# A nanobody against a WYL domain-containing protein

The target is a WYL domain-containing protein from Tissierellia bacterium, and the sequence may represent just one domain of it.

Target sequence: MKVVAKPIEVLAVFSTDGNIRPYRFRVESQNHMQMIRVDRVICVEEERVAGIHAIHFDCRSRINDQEVMYQLRYQTHDCRWILFKI

Starting nanobody (VHH), numbered sequentially along the chain: EVQLVESGGGLVQPGGSLRLSCAASGFTFGLYTLAWFRQAPGKEREGVSGIFNLDGRIYYADSVKGRFTISSDNAKNTVYLQMNSLRPEDTAVYYCARVHYLDDVRTGNTDHTYWGKGTLVTVSS

Here is the predicted structure of the unmutated complex.
């Protein structure tokens, strides 16, 4: 996977039991917005670096008949989502 | 600090039942995979069952499928193992674990795994 660190818009559900699940996101590619469904979250990991809390989602989606692995990150302090690796 | 505290172990006759509990703290329970492993004397630790709390996917080892049921209660930060139709070969120390991938329970890959101290289950006449 290659680090791209792109800011993204995410549709996610924040459940009453503290669960956070991303369902789809939009990312700019070649001067247009591309929508990608999150077909499966494989694992999740919380990370704190210098007091910054982020949640890493390792994901898998089928895009153009190919299975693609990528990582989304949710930074809890400022509520920003990043497509970090693809 | 990740903490996992098992309870519910004990002595039971063959064919009996036990319910193990694992109280978890130090992480956001609803995001992680929780699992049960077991280790019989003189044997390697093996995966028994796991649940990915994010979406509810579950794994069972073939040796326990149909007899054991894993469940979780996110409100109580607790994962359970209901063990029915117990056999002498189920005798082991049972460990609660937080694993990285659900498939790690099947393969026994314990990289990035956090462990409880274990609870003893003895199945004996």
């Amino acid at each position: 996977m290659k680090v791209v660190a792109k800011p993204i818009e995410v549709l996610a559900v924040f459940s009453t039991d503290g669960n956070i699940r991303p369902y789809r996101f939009r990312v700019e590619s070649q001067n247009h917005m591309q929508m990608i469904r999150v077909d499966r979250v494989i694992c999740v990991e919380e990370e704190r670096v210098a007091g910054i809390h982020a949640i890493h989602f390792d994901c898998r989606s089928r895009i153009n008949d190919q299975e693609v692995m990528y990582q989304l990150r949710y930074q809890t302090h400022d509520c920003r989502w990043i497509l970090f690796k693809i | 600090e990740v903490q996992l505290v098992e309870s519910g172990g004990g002595l039971v006759q063959p064919g009996g039942s036990l319910r193990l509990s694992c109280a978890a703290s130090g992480f956001t329970f609803g995001l992680y995979t929780l699992a049960w492993f077991r280790q019989a004397p003189g044997k390697e630790r093996e995966g028994v069952s796991g649940i990915f709390n994010l979406d509810g996917r579950i794994y069972y080892a073939d040796s326990v499928k149909g007899r054991f049921t894993i469940s979780s209660d996110n409100a109580k930060n607790t994962v359970y193992l209901q063990m029915n139709s117990l056999r002498p070969e189920d005798t082991a120390v049972y460990y609660c674990a937080r694993v990285h991938y659900l498939d790690d329970v099947r393969t026994g890959n314990t990289d990035h795994t956090y462990w409880g101290k274990g609870t003893l289950v003895t199945v004996s006449s």

All structures and binding outcomes here are computational predictions, and none has been measured.

## Position 31 in CDR1

The first mutant, L31→I in the nanobody's CDR1, is a poorer predicted binder than the starting design. Neither sequence settles into a reliable pose on the target, so there are no contacts to explain the difference. The starting sequence remains the working design.

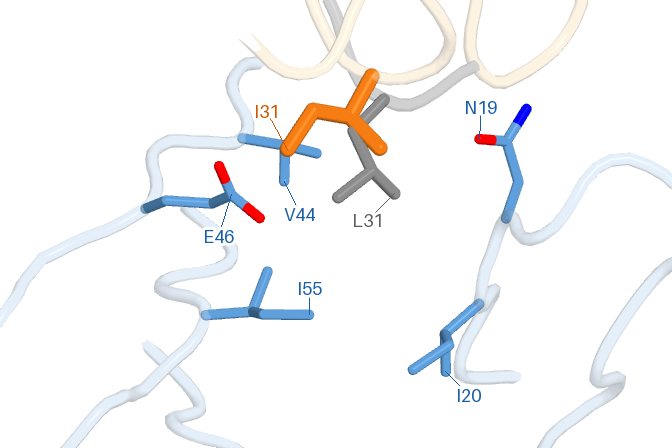
L31→I near target N19, I20, V44, E46 and I55, with the old side chain in gray, the new one in orange and target residues in blue. Throughout, dashed lines are the polar contacts of just the one model drawn; a bond that most other predictions lack is treated as absent in the text.

L31→Y, at the same position, gives a far better predicted binder. The nanobody now has a definite pose, with Y31 lying against target N19, V44, E46 and I55 and hydrogen bonding to the backbone of I20. Tyrosine probably suits this partly greasy, partly polar patch because its ring covers the hydrophobic side chains while its hydroxyl can reach the main chain, a combination neither leucine nor isoleucine offers. This mutant becomes the working design.

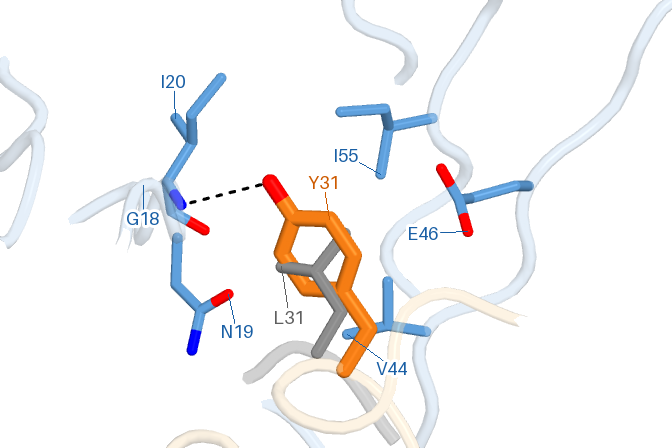
L31→Y among target G18, N19, I20, V44, E46 and I55.

## CDR2 and the target's R21, R40 and V41

With D55→R in CDR2, the nanobody is a far poorer predicted binder. D55 only grazes target R21 and V41, yet the model can no longer place the nanobody once arginine is there. The likely reason is charge: with target R21 and R40 in this region, an aspartate is comfortable and another arginine would be repelled. D55 stays.

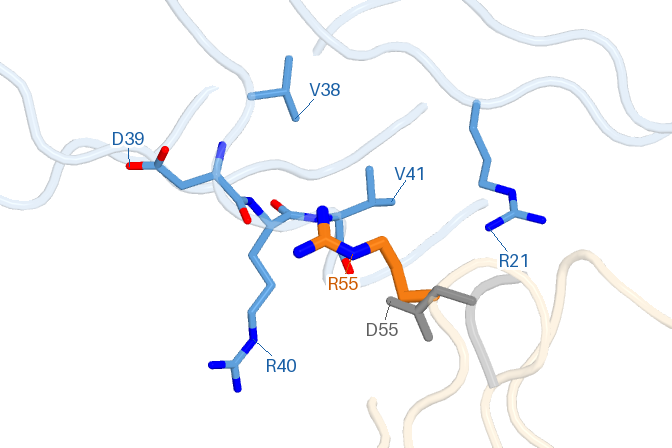
D55→R, laid onto the earlier design's pose, near target R21, R40 and V41.

Two residues along, R57→Y makes a poorer predicted binder. The nanobody's R57 rests against target R40, despite their like charges, and hydrogen bonds to the backbone of V41. Tyrosine keeps the contact with R40 but loses that bond, and the hydrogen bond from framework N74 to target D17 goes too. Those bonds appear to be worth more than relief from the repulsion, and the working design keeps R57.

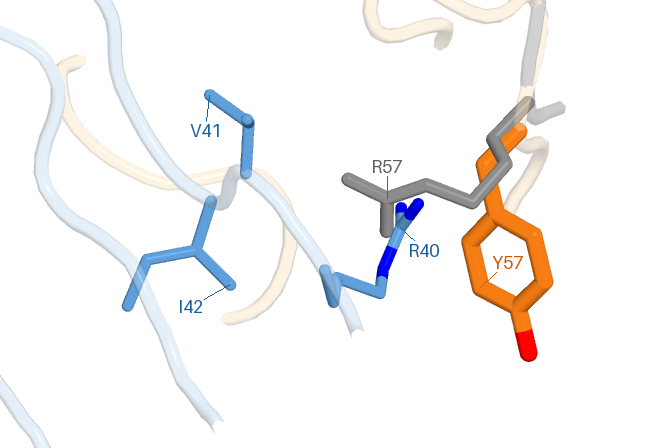
R57→Y beside target R40, V41 and I42.

L54→D, also in CDR2, yields a far poorer predicted binder. L54 sits against target R21 and V41, and with aspartate no dependable pose remains. A nearby arginine might seem to invite an acid, but the leucine presumably provides a close nonpolar fit to the valine and the arginine's hydrocarbon stem, which a short, charged group cannot supply. The change is dropped.

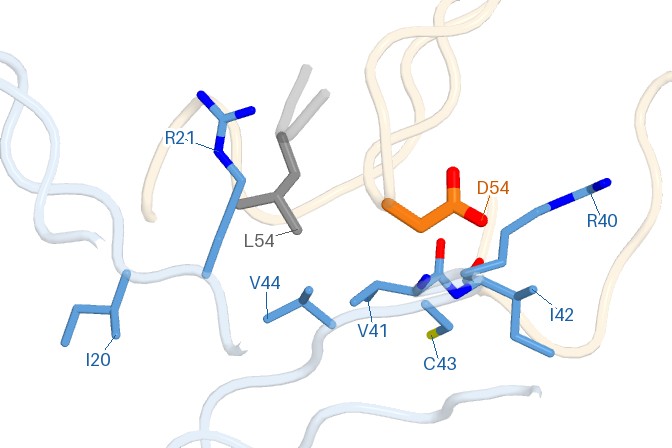
L54→D, laid onto the earlier design's pose, with target I20, R21, V41 and neighbouring residues.

## The three loops along the target's strands

Back in CDR1, the G30→N mutant is a poorer predicted binder. G30 hydrogen bonds to target N19 through its backbone. Asparagine also bonds to N19, leans against it, and adds a hydrogen bond to the backbone of target D17, so the contacts do not explain the loss. The loop may need glycine's conformational freedom, and G30 is retained.

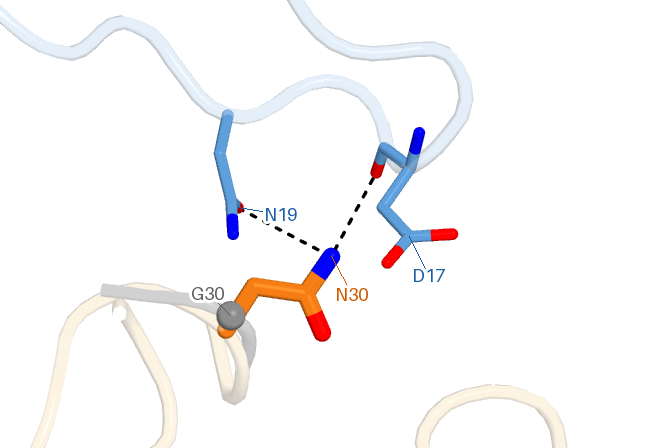
G30→N next to target D17 and N19.

R57→Y + H100→R + R106→I, combining a CDR2 change with two in CDR3, also comes out as a poorer predicted binder. Y57 again lacks the bond to the target's V41 backbone. Position 100 trades histidine's contact with target C43 for a salt bridge to E45, and the nanobody's Y101 gains a contact with target D58. Position 106 has no consistent partner before or after. Since R57→Y is unfavorable alone, it could account for the result, and H100→R cannot be judged separately. None of these changes is kept.

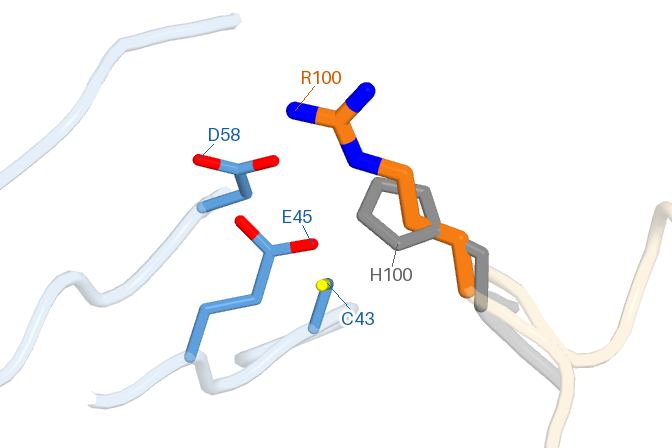
H100→R with target C43, E45 and D58.

The change L54→I in CDR2 produces a far poorer predicted binder. Leucine's contacts with target R21 and V41 give way to an uncertain pose, just as with aspartate. Isoleucine has the same size and similar hydrophobicity but branches closer to the backbone, which suggests that this site depends on leucine's particular shape. L54 remains.

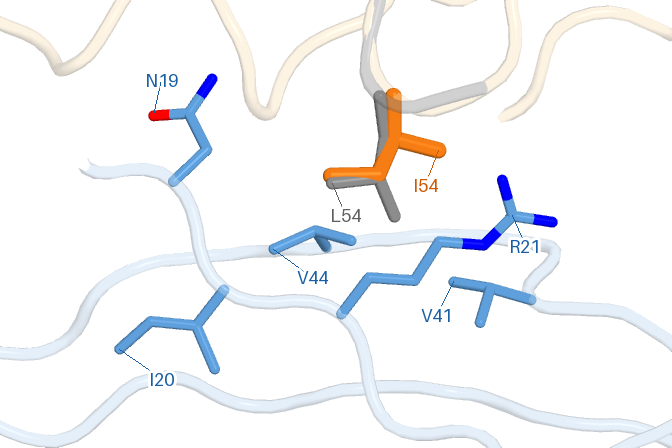
L54→I near target N19, I20, R21, V41 and V44.

H100→K + D103→E + H112→R, all in CDR3, make the nanobody a better predicted binder. H100 touches target C43, whereas K100 lies along both C43 and E45. Positions 103 and 112 make no persistent contact with the target in either version. The lysine's longer reach and the added positive charge near an acidic surface are plausible explanations, though no single change can be credited. All three enter the working design.

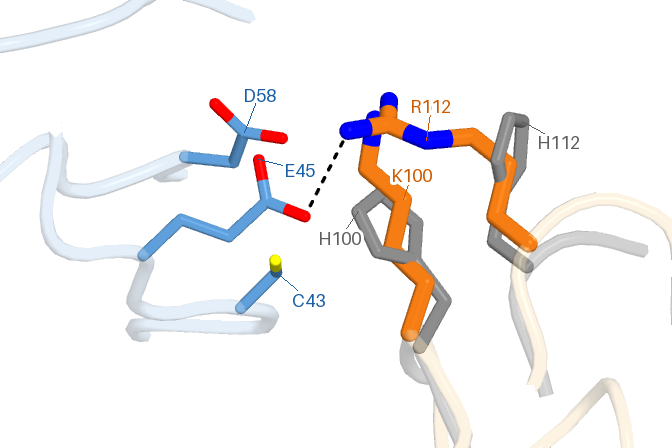
H100→K and H112→R with target C43, E45 and D58.

Y32→E in CDR1 leaves a far poorer predicted binder. Y32 rests on target E45 and hydrogen bonds to the backbone of E46, and the glutamate mutant has no well-defined pose. The change removes the ring and brings a negative charge up to two target glutamates, and either effect could be responsible. The working design holds on to Y32.

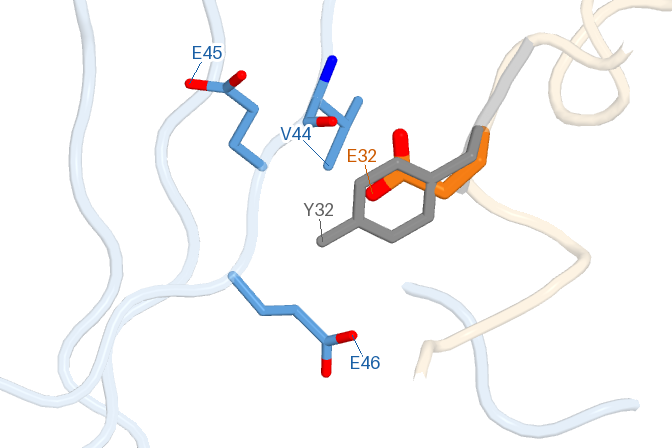
Y32→E, laid onto the earlier design's pose, beside target V44, E45 and E46.

The mutant R57→D + Y101→H + R112→N, spanning CDR2 and CDR3, is a poorer predicted binder. D57 forms a salt bridge with target R40 but gives up the bond to the V41 backbone. H101 stays against target I42 and C43, without the hydrogen bond that Y101 makes to D58 in the working design. Position 112 still has no regular partner, and the nanobody's F52 picks up a contact with target V44. The gains apparently fail to offset the losses, but the cost cannot be divided among the changes from this mutant alone. All are discarded.

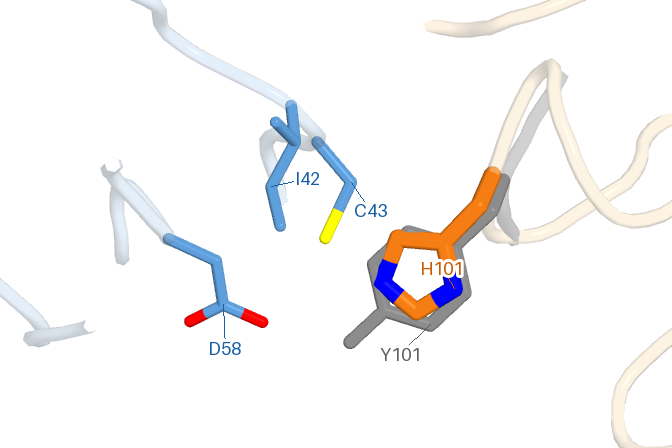
Y101→H with target I42, C43 and D58.

G30→D + Y31→H + R57→Q, across CDR1 and CDR2, result in a far poorer predicted binder. In the working design G30 now only brushes target N19, Y31 fills its patch and bonds to the I20 backbone, and R57 bonds to the V41 backbone. The mutant cannot be placed with any certainty. Losing Y31 is a natural suspect, since its arrival established the pose and histidine is shorter and lacks the hydroxyl, but the other two changes may contribute. The working design is unchanged.

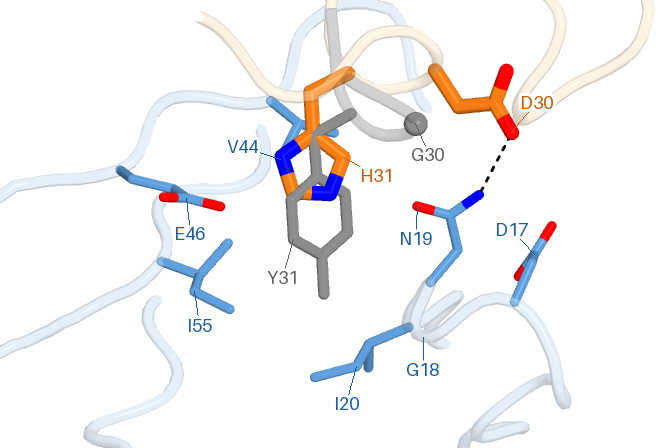
Y31→H and G30→D near target D17, N19, I20, V44, E46 and I55.

On its own, R57→D in CDR2 gives a poorer predicted binder. The like-charge pairing with target R40 turns into a salt bridge, but the bond to the V41 backbone disappears, and the nanobody's L54 loses its contact with target R21. Tyrosine and aspartate both forfeit that backbone bond, so arginine's long reach and hydrogen-bond donors seem to matter more here than matching the charge of R40. R57 is kept.

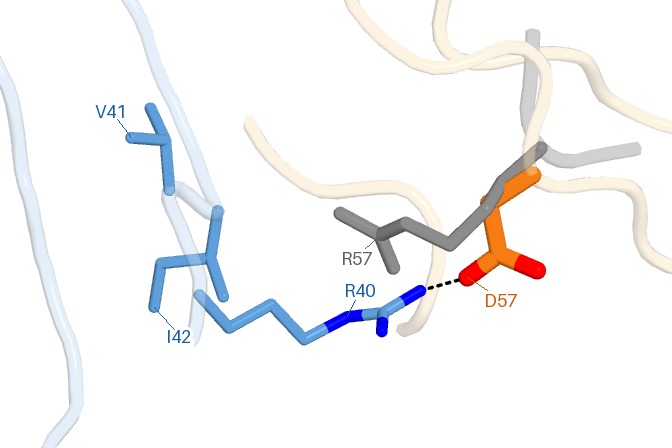
R57→D beside target R40, V41 and I42.

## CDR3 and the target's I42, C43 and E45

Y101→I in CDR3 leaves predicted binding about the same. Isoleucine preserves the contacts with target I42 and C43 and loses the hydrogen bond to D58. This suggests that neither the bond nor the aromatic ring is essential, provided the side chain covers those two residues. With nothing gained, the change is not adopted.

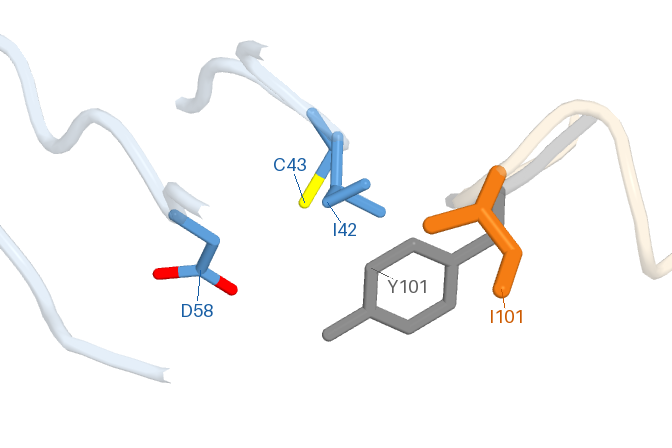
Y101→I against target I42, C43 and D58.

Further along CDR3, R112→Q makes neither a better nor a poorer predicted binder. R112 has no lasting contact in this working design, and glutamine merely skims target E45. The position appears peripheral, and the arginine stays.

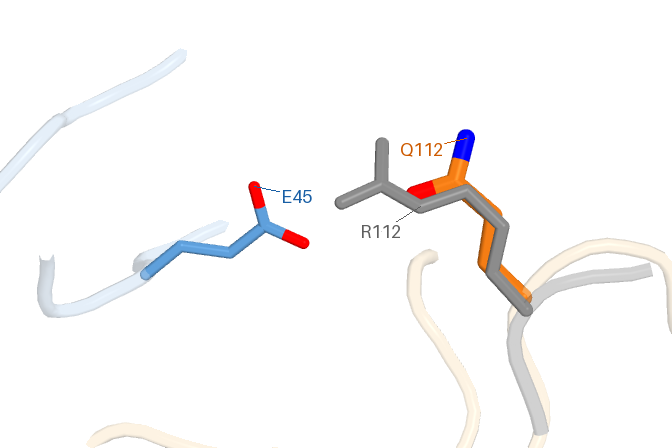
R112→Q near target E45.

Y101→R turns the nanobody into a better predicted binder. Like isoleucine, arginine lies against target I42 and C43 without the hydrogen bond to D58, so its direct contacts do not account for the gain. Its hydrocarbon stem may do the packing while its charge is drawn toward target D58 and E45 from a distance, although R101 forms no salt bridge in the model. This mutant becomes the working design.

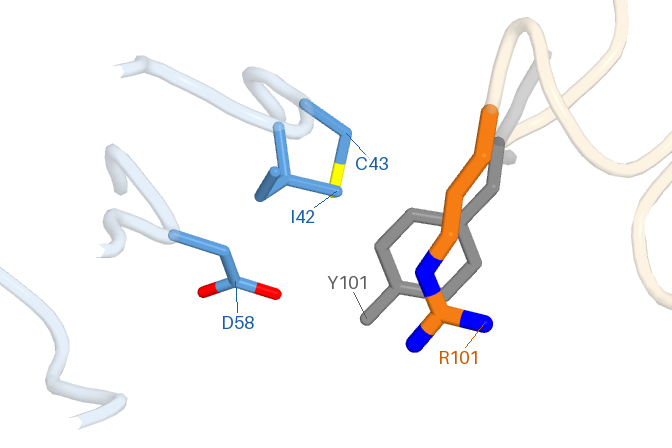
Y101→R with target I42, C43 and D58.

With R112→S, predicted binding is essentially unchanged. In the design carrying R101, the nanobody's R112 forms a salt bridge with target E45, while serine makes no sustained contact. The bridge thus seems to add little, as is common for ion pairs exposed to water. R112 is left in place.

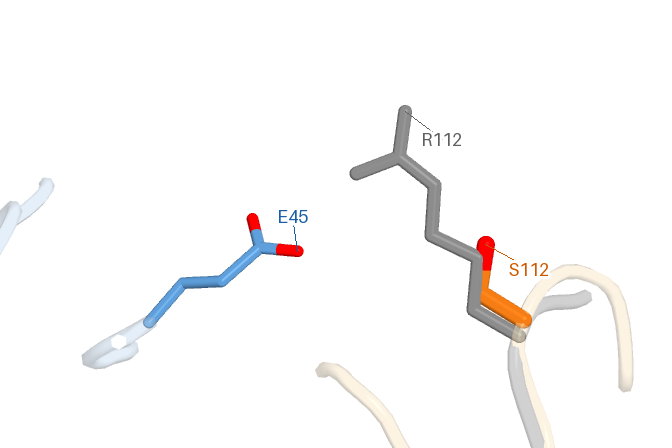
R112→S near target E45.

## What the target wants from a binder

The best design overall carries L31→Y + H100→K + Y101→R + D103→E + H112→R. It is a far better predicted binder than the starting nanobody, though its modelled interface is only moderately confident.

Final sequence: EVQLVESGGGLVQPGGSLRLSCAASGFTFGYYTLAWFRQAPGKEREGVSGIFNLDGRIYYADSVKGRFTISSDNAKNTVYLQMNSLRPEDTAVYYCARVKRLEDVRTGNTDRTYWGKGTLVTVSS

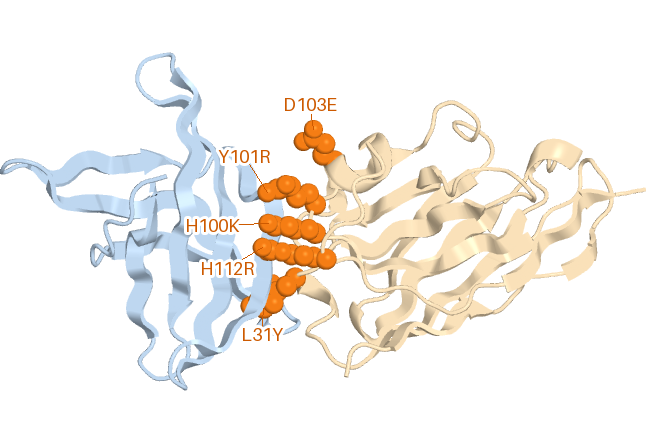
The whole final complex, with the target in pale blue, the nanobody in pale orange and side chains that differ from the start as orange spheres.

The predictions favor a binder that covers the target's strand residues from R40 to E46, together with N19 to R21, combining close packing with hydrogen bonds to the target's backbone. In CDR1 they favor tyrosine at 31, against target N19, V44, E46 and I55 and bonded to I20. They also favor tyrosine at 32 over target E45, and glycine at 30. In CDR2 the preferred residues are leucine at 54 against target R21 and V41, aspartate at 55, and arginine at 57 to reach the V41 backbone. The nanobody's F52 lies over target V41 to C43, its T28 bonds to E46 and its N74 to D17, but these positions are untested.

In CDR3 the predictions favor long, positively charged side chains over target I42 and C43. The evidence is direct for arginine at 101, while lysine at 100 is supported only as part of a combination. Position 112 tolerates neutral polar residues as well as arginine.

The changes to avoid are an acid at 32, arginine at 55, and replacement of L54, even by isoleucine. Gaining a contact is not enough either: the extra hydrogen bonding at 30 and the salt bridge at 57 both come with poorer predicted binding.